Biochemist: The target is large ribosomal subunit protein uL22 from Anaplasma marginale.

Target sequence: MTTVISARVSGLRSTPSKLNLVADLIRGQDVSTAVMYLKFCRKKAAFLVGKVLKSAVANARANYDVDLDSLYVKEVLVGKSFTLRRVRPRARGRACRIRKRYGSVVIRLLKR

Starting binder sequence: SRDLRRFMFLMALGLLELVEEDSPEELYKFIKEQYGYIKYLLEQHPDDEAVQIAAEYLKKALEKADGKEMSDEAIEVVKEGSRKVIRVAQQ

Backbone model:
Amino acid sequence: MTTVISARVSGLRSTPSKLNLVADLIRGQDVSTAVMYLKFCRKKAAFLVGKVLKSAVANARANYDVDLDSLYVKEVLVGKSFTLRRVRPRARGRACRIRKRYGSVVIRLLKR
Amino acid sequence: SRDLRRFMFLMALGLLELVEEDSPEELYKFIKEQYGYIKYLLEQHPDDEAVQIAAEYLKKALEKADGKEMSDEAIEVVKEGSRKVIRVAQQ
Repeated sequence: MTTVISARVSGLRSTPSKLNLVADLIRGQDVSTAVMYLKFCRKKAAFLVGKVLKSAVANARANYDVDLDSLYVKEVLVGKSFTLRRVRPRARGRACRIRKRYGSVVIRLLKR
Repeated sequence: SRDLRRFMFLMALGLLELVEEDSPEELYKFIKEQYGYIKYLLEQHPDDEAVQIAAEYLKKALEKADGKEMSDEAIEVVKEGSRKVIRVAQQ
């Protein structure tokens, strides 16, 4: 049985383009290498993708008791999540439009 | 490799931003951890020019630190070295 460990996070406060830049860095890498690359990259997108990777690793250890050294990043799927368009009422009845762009990341790990 | 070159580029860019934002003590702690990883990378890729440059300038910066804080001189070493890594990694 081939075990696929995944984690998905939507609503990441970064654009898909910025997230994919970082995703390219870790695609195909051993999990150990990917963790270190994201740690020392020091970009907001790297921090966000790093959180998704940590979730995937936690899933692996919690659900399958799999050794971290045996896992590699098979896929990193980056997409749009949603654009949040909000109108906030103000005390004087004026509205303020807020546009926030969000991305999504799916990380899939496989055992080598 | 291309992945290592990409990492070295992004790492060096991150360091240039970090030296403007973090306290000298936080910067020292991060650079000490980073130097440890760069030494490991040098063992794995002894002929990589960017890794060689990074190992050299991070070591020099840590030697010029003032206790557990990056001195102004150490920060200048980091800036100069990071710009050099960026140049080499873009080849």

Structural biologist: Every structure and binding outcome here comes from computation rather than experiment.

Biochemist: The first round puts serine in place of the binder's Gly14 and phenylalanine in place of its Tyr37. What happens?

Structural biologist: Gly14 grazes target Cys41 and Arg42, while binder Tyr37 rests against Met36, Phe40 and the target's own Tyr37. The pair is predicted to weaken binding, so the starting design remains the incumbent. No reliable pose emerges, and either edit could be responsible.

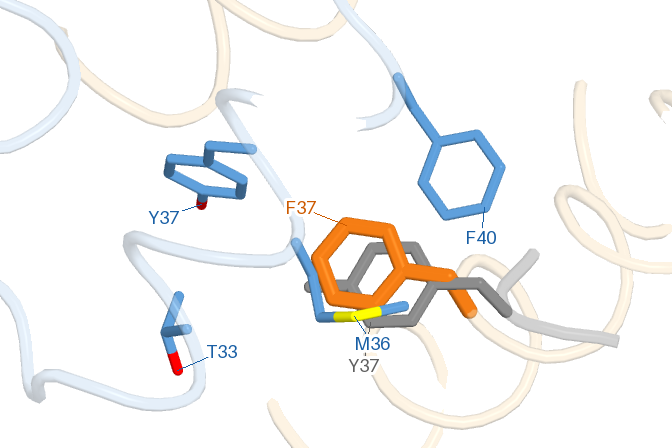
Phenylalanine in place of binder Tyr37, near target Met36, Tyr37 and Phe40, with the old side chain gray, the new one orange and target residues blue. Only one of the repeated predictions is pictured each time, with dashes for its possible hydrogen bonds; only those that persist from model to model count as bonds in the text.

Biochemist: What about glutamine in place of binder Asp3?

Structural biologist: Asp3 hydrogen-bonds to target Gln29. Predicted affinity increases greatly, and this becomes the incumbent. Glutamine keeps that bond, lies against Gln29 and adds hydrogen bonds to the target backbone at Asp24, Leu25 and Arg27. Its longer reach probably helps, as does an amide that can donate to backbone carbonyls, which aspartate cannot.

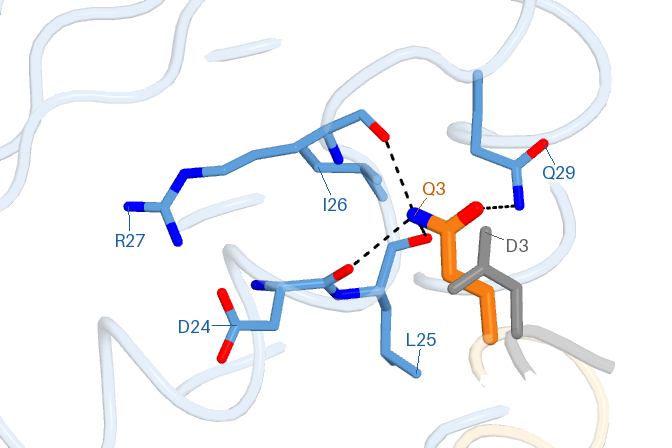
Glutamine in place of binder Asp3, with target Asp24, Leu25, Arg27 and Gln29.

Biochemist: And aspartate in place of binder Leu13, with isoleucine in place of Tyr37?

Structural biologist: Leu13 has no consistent partner, while the tyrosine covers target Met36, Tyr37 and Phe40. This variant scores far below the incumbent and cannot be placed with confidence. Isoleucine may cover that patch poorly, or aspartate may unsettle the binder's first helix.

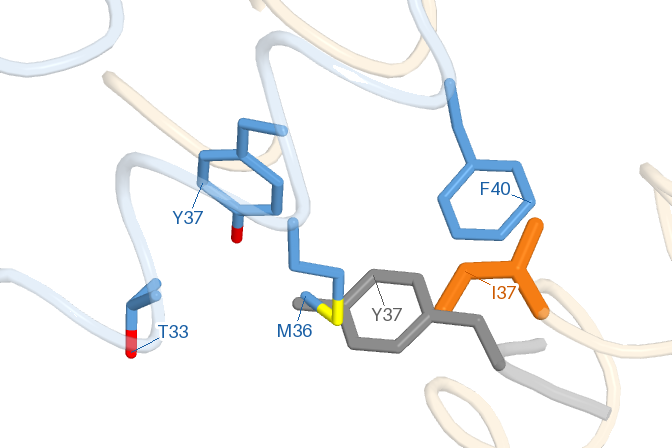
Isoleucine in place of binder Tyr37, with target Met36, Tyr37 and Phe40.

Biochemist: How does the binder fare with leucine in place of Arg6 and alanine in place of Glu33?

Structural biologist: Arg6 leans on target Leu25. Glu33, in the binder's second helix, forms a salt bridge with target Lys39 and contacts Phe40. The result is a much poorer predicted binder, with no dependable pose. Alanine may leave Phe40 less covered, but this round cannot separate the edits.

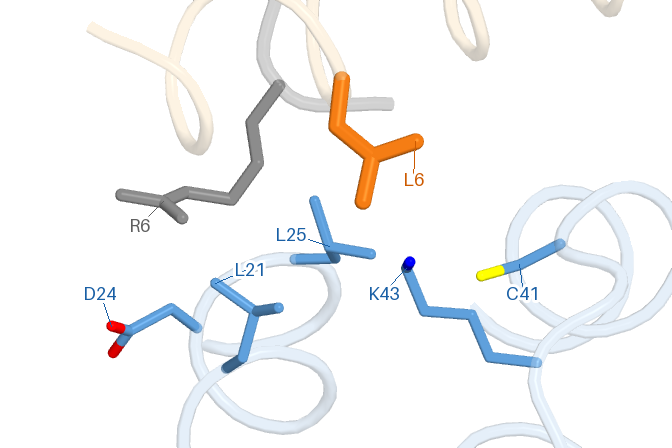
Leucine in place of binder Arg6, with target Leu21, Asp24 and Leu25.

Biochemist: What does phenylalanine in place of binder Leu4 do?

Structural biologist: Leu4 only brushes target Tyr37. Predicted affinity is essentially unchanged, so leucine stays. The ring makes the same glancing contact, suggesting that this position is too peripheral for extra bulk to help.

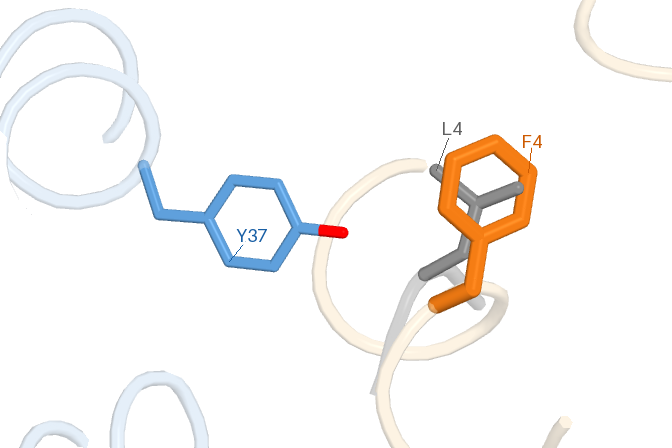
Phenylalanine in place of binder Leu4, with target Tyr37.

Biochemist: Suppose the binder has glutamate in place of Asp22 and phenylalanine in place of Tyr37?

Structural biologist: Asp22, in a loop, forms a salt bridge with target Arg42, and the tyrosine sits on target Met36, Tyr37 and Phe40. The variant scores level with the incumbent, which stays. Glutamate loses the bridge, while phenylalanine keeps the ring's contacts. The hydroxyl looks dispensable, which casts suspicion on the serine at binder position 14 in the first round.

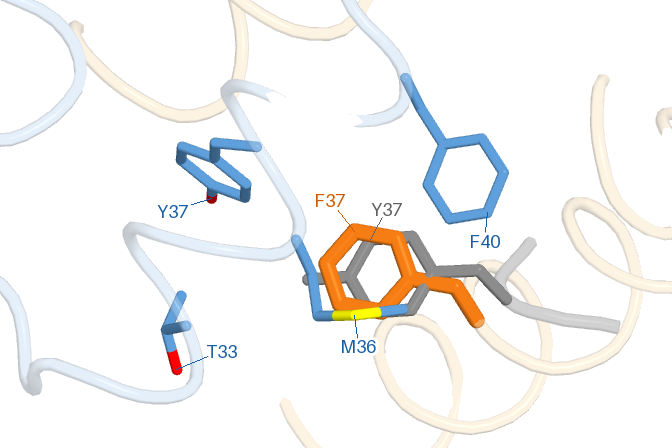
Phenylalanine in place of binder Tyr37, with target Thr33, Met36, Tyr37 and Phe40.

Biochemist: What about tryptophan in place of binder Phe7?

Structural biologist: Phe7 extends from the first helix to meet target Tyr37 and Phe40. This edit alone is predicted to weaken binding sharply. There is no trustworthy pose to inspect, but the larger ring system plausibly does not fit against those aromatics.

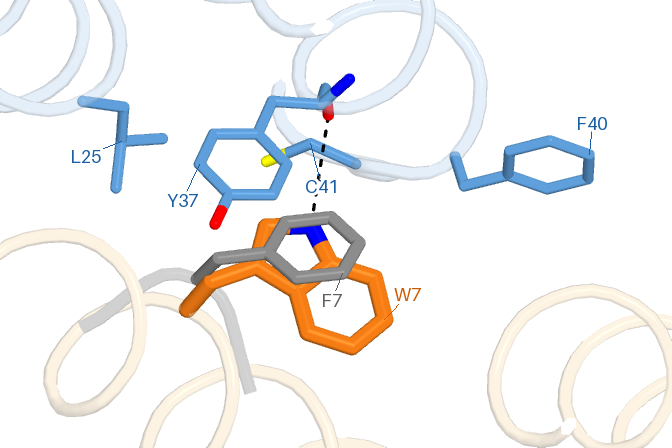
Tryptophan in place of binder Phe7, with target Leu25, Tyr37, Phe40 and Cys41.

Biochemist: And aspartate in place of binder Arg6, plus leucine in place of Glu17?

Structural biologist: Arg6 contacts target Leu25, and Glu17 pairs with the charge of target Lys43. The variant badly underperforms in silico, and its placement is uncertain. Aspartate may be repelled by target Asp24, and leucine cannot form the salt bridge. Either could matter.

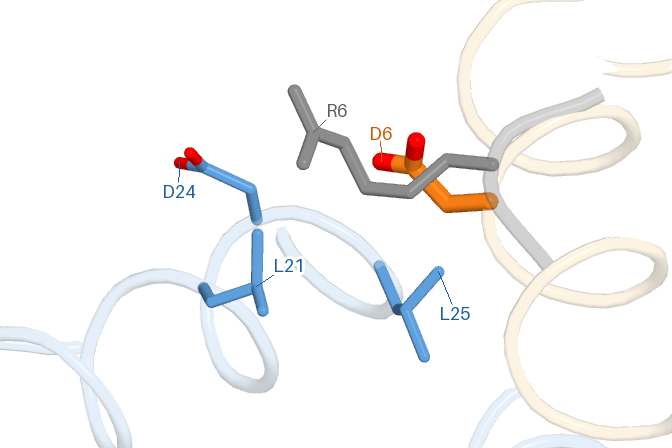
Aspartate in place of binder Arg6, overlaid on the incumbent's pose, with target Leu21, Asp24 and Leu25.

Biochemist: What comes of tyrosine in place of binder Gln3 and arginine in place of Glu17?

Structural biologist: Gln3 bonds to the target's Gln29 and nearby backbone, while Glu17 bridges to target Lys43. Predicted affinity decreases steeply, without a credible pose. Tyrosine probably cannot reproduce the amide's hydrogen bonds, and arginine would bring a positive charge up to the lysine.

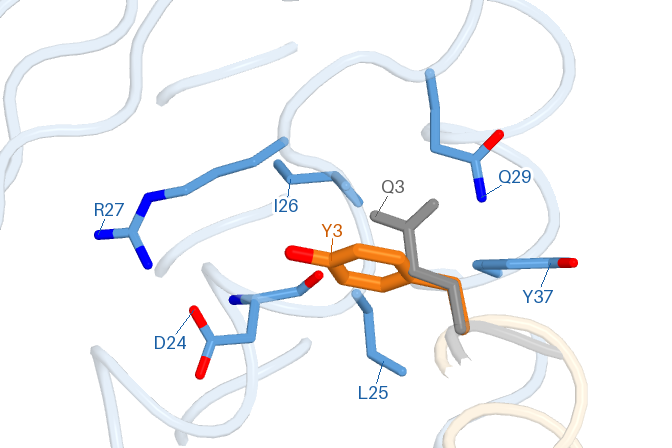
Tyrosine in place of binder Gln3, overlaid on the incumbent's pose, with target Asp24, Leu25, Arg27 and Gln29.

Biochemist: How about aspartate in place of binder Phe7, with phenylalanine in place of Leu13?

Structural biologist: Phe7 lies against target Tyr37 and Phe40, whereas Leu13 makes no lasting contact. This scores far below the incumbent, and the binding arrangement is unresolved. A charge facing aromatic rings is a likely problem, though the other edit may contribute.

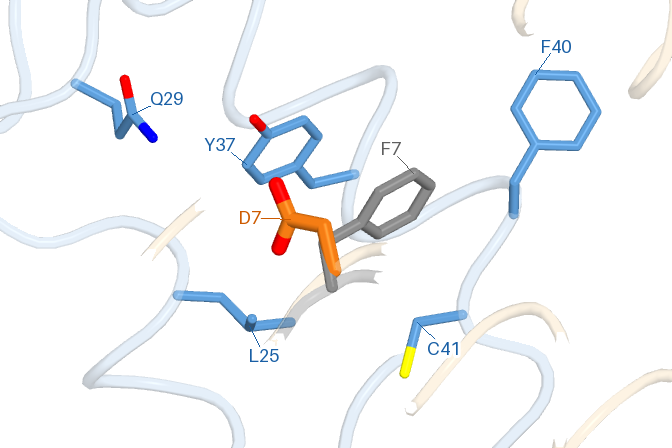
Aspartate in place of binder Phe7, overlaid on the incumbent's pose, with target Leu25, Tyr37 and Phe40.

Biochemist: What does glutamate in place of binder Asp22 do by itself?

Structural biologist: Asp22 holds the salt bridge to target Arg42. Predicted binding hardly moves, and the incumbent stands. Glutamate only skims Arg42, again suggesting that this bridge contributes little.

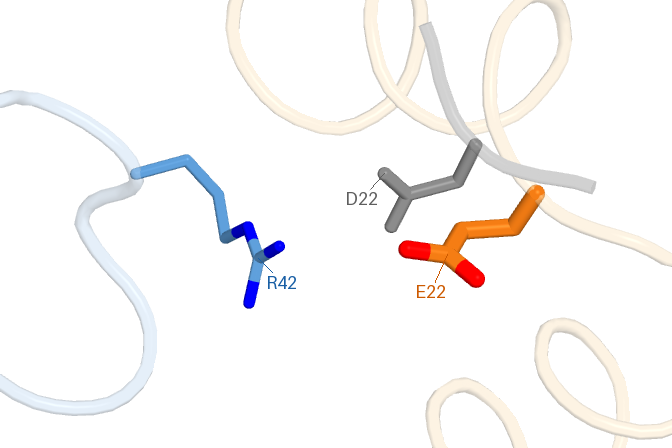
Glutamate in place of binder Asp22, with target Arg42.

Biochemist: And tyrosine in place of binder Phe7, with leucine in place of Phe30?

Structural biologist: Phe7 meets target Tyr37 and Phe40, while Phe30, on the second helix, meets target Phe40 and Arg42. The variant is a far poorer predicted binder, with no convincing pose. Burying a hydroxyl at position 7 could be costly, in keeping with that site's apparent intolerance, but leucine's share is unknown.

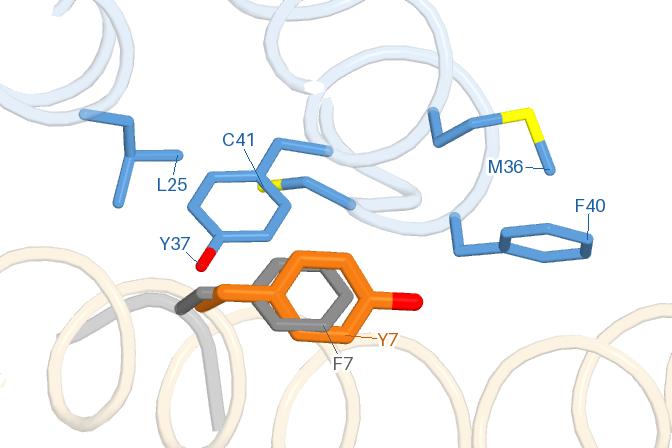
Tyrosine in place of binder Phe7, overlaid on the incumbent's pose, with target Leu25, Tyr37, Phe40 and Cys41.

Biochemist: What follows from serine in place of binder Arg6 and glutamine in place of Leu10?

Structural biologist: Both original residues touch target Leu25, and Leu10 also reaches Cys41. The variant performs about equally in silico and is not carried forward. Serine scarcely reaches Leu25, while glutamine keeps Cys41 and hydrogen-bonds to target Lys43. That bond may offset the lost packing.

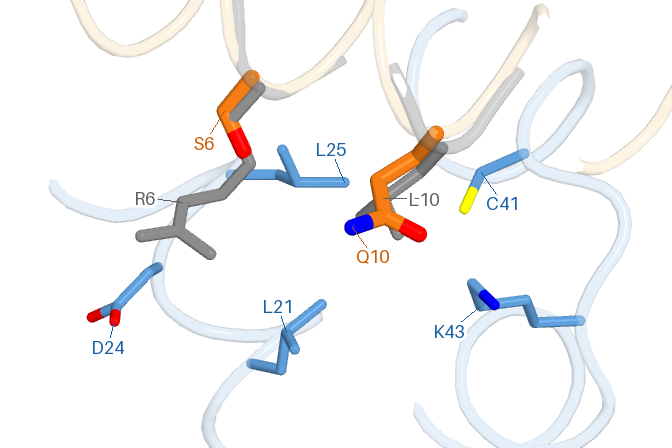
Serine in place of binder Arg6 and glutamine in place of Leu10, with target Leu25, Cys41 and Lys43.

Biochemist: What about glutamine in place of binder Asp22 and isoleucine in place of Phe30?

Structural biologist: Asp22 pairs with target Arg42, and Phe30 lies on target Phe40 and Arg42. Together the edits are predicted to strengthen binding greatly, giving a new incumbent. Gln22 has no stable contact, and Ile30 retains only Arg42. Elsewhere, binder Glu33 gains a salt bridge to Arg42, binder Gln34 hydrogen-bonds to the backbone of Phe40, and binder Phe7 reaches target Cys41, although the two Tyr37 residues lose contact. A smaller residue at position 30 may let the helices settle differently against the target, but neither edit is tested alone.

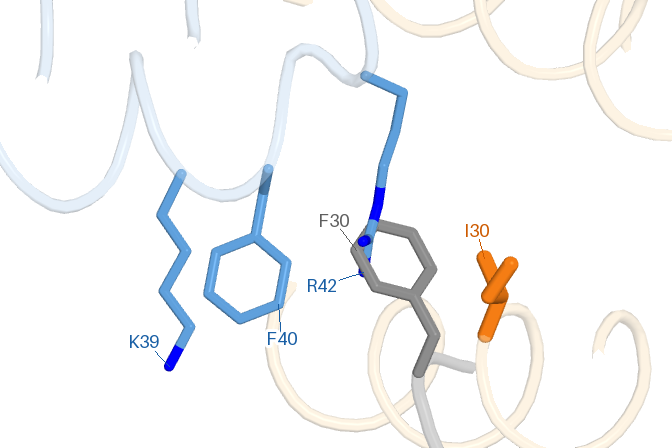
Isoleucine in place of binder Phe30, with target Lys39, Phe40 and Arg42.

Biochemist: How does the binder do with methionine in place of Leu15 and phenylalanine in place of Leu18?

Structural biologist: Leu18 rests against target Arg42, which Leu15 just grazes. Predicted affinity decreases, so both leucines stay. Neither new residue holds a contact, and the previous round's gains at binder Phe7, Glu33 and Gln34 vanish while the two Tyr37 residues meet again. The new side chains may disturb the fit around Arg42.

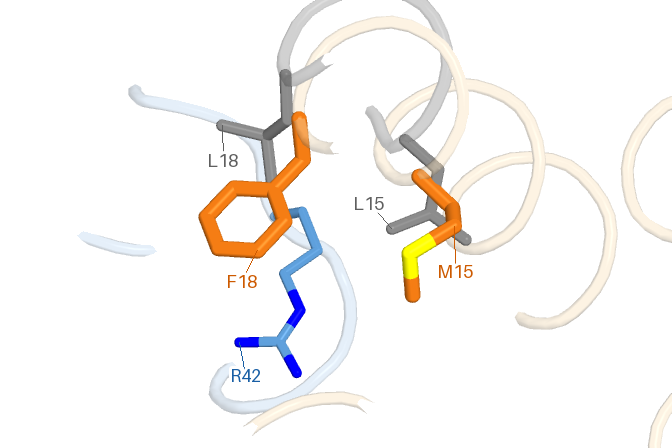
Methionine in place of binder Leu15 and phenylalanine in place of Leu18, with target Arg42.

Biochemist: And phenylalanine in place of binder Met11, with leucine in place of Glu33?

Structural biologist: Met11 lightly contacts target Phe40 and Cys41. Glu33 bridges to target Lys39 and Arg42 and lies against Phe40. This pair underperforms heavily in silico, leaving no reliable pose. A ring at position 11 might crowd the interface, or leucine might suit the charged surroundings poorly.

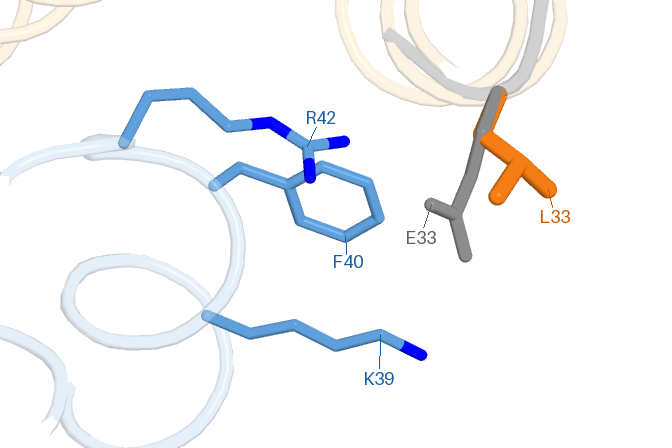
Leucine in place of binder Glu33, overlaid on the incumbent's pose, with target Lys39, Phe40 and Arg42.

Biochemist: What happens with leucine in place of binder Arg6 and glutamate in place of Leu13?

Structural biologist: Arg6 now lies along target Asp24 and Leu25, and Leu13 brushes target Lys43. The variant scores above the incumbent and replaces it. Leu6 keeps arginine's contacts, Glu13 forms a salt bridge with Lys43, and binder Leu10 gains target Leu21. The bridge and the added packing may both help. Leucine's acceptability here points toward the alanine at position 33 as the trouble in the fourth round, though the background differs.

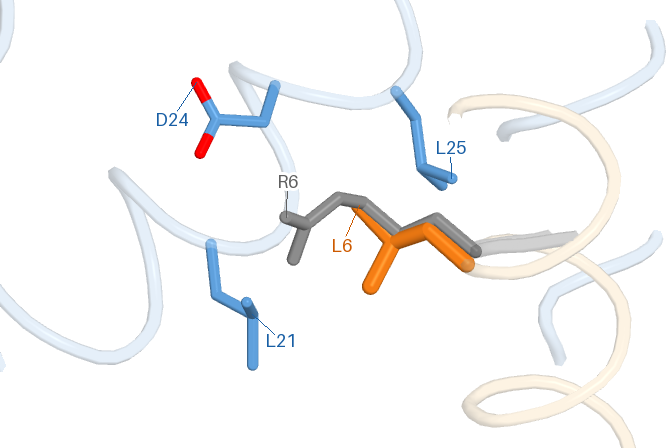
Leucine in place of binder Arg6, with target Leu21, Asp24 and Leu25.

Biochemist: What about tryptophan in place of binder Glu33?

Structural biologist: Glu33 still pairs with target Lys39 and Arg42 and touches Phe40. Predicted affinity stays about the same, so glutamate is kept. Tryptophan gives up the salt bridges but remains against Phe40, where its broad ring may compensate.

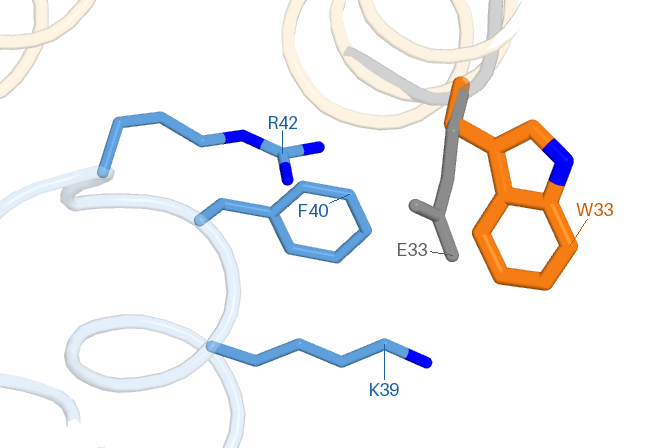
Tryptophan in place of binder Glu33, with target Lys39, Phe40 and Arg42.

Biochemist: Which design comes out best overall?

Structural biologist: The incumbent carrying Gln3, Leu6, Glu13, Gln22 and Ile30. It is a far better predicted binder than the start, and its interface is modelled with confidence.

Its sequence is: SRQLRLFMFLMAEGLLELVEEQSPEELYKIIKEQYGYIKYLLEQHPDDEAVQIAAEYLKKALEKADGKEMSDEAIEVVKEGSRKVIRVAQQ

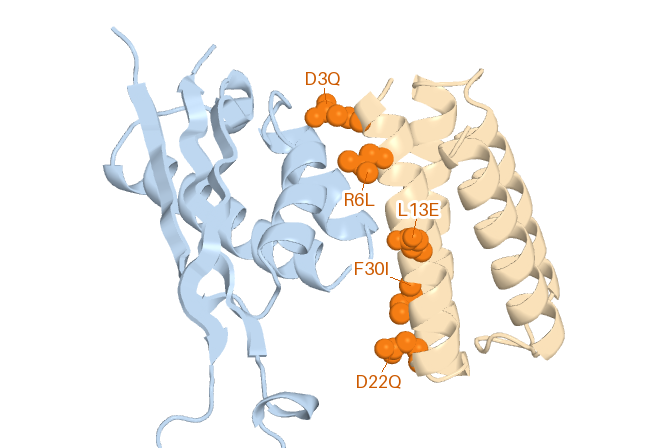
The whole final complex, with the target pale blue, the binder pale orange and side chains that differ from the start as orange spheres.

Biochemist: So what does this target want from a binder?

Structural biologist: On the binder's first helix, the predictions favor glutamine at position 3, whose amide reaches target Gln29 and the neighboring backbone. That is the only gain traced to a single edit. Nonpolar Leu6, Phe7 and Leu10 then cover the target's helical surface of Leu21, Leu25, Tyr37, Phe40 and Cys41, and glutamates at 13 and 17 meet Lys43 in a target loop.

Around target Arg42, they favor the aliphatic Leu18 and Ile30, with binder Gln34 hydrogen-bonding to that arginine and the Phe40 backbone. A salt bridge from binder position 22 appears unnecessary. Position 33 accepts glutamate or tryptophan, both touching target Phe40, and position 37 accepts tyrosine or phenylalanine over target Met36, Tyr37 and Phe40.

The clearest thing to avoid is replacing binder Phe7: tryptophan alone is predicted to weaken binding greatly, as are the pairs containing aspartate or tyrosine there. More tentatively, because the edits come in pairs, the predictions disfavor larger side chains at binder positions 11, 14 and 18, tyrosine at 3, aspartate at 6 or 13, loss of the acid at 17, alanine or leucine at 33, and isoleucine at 37.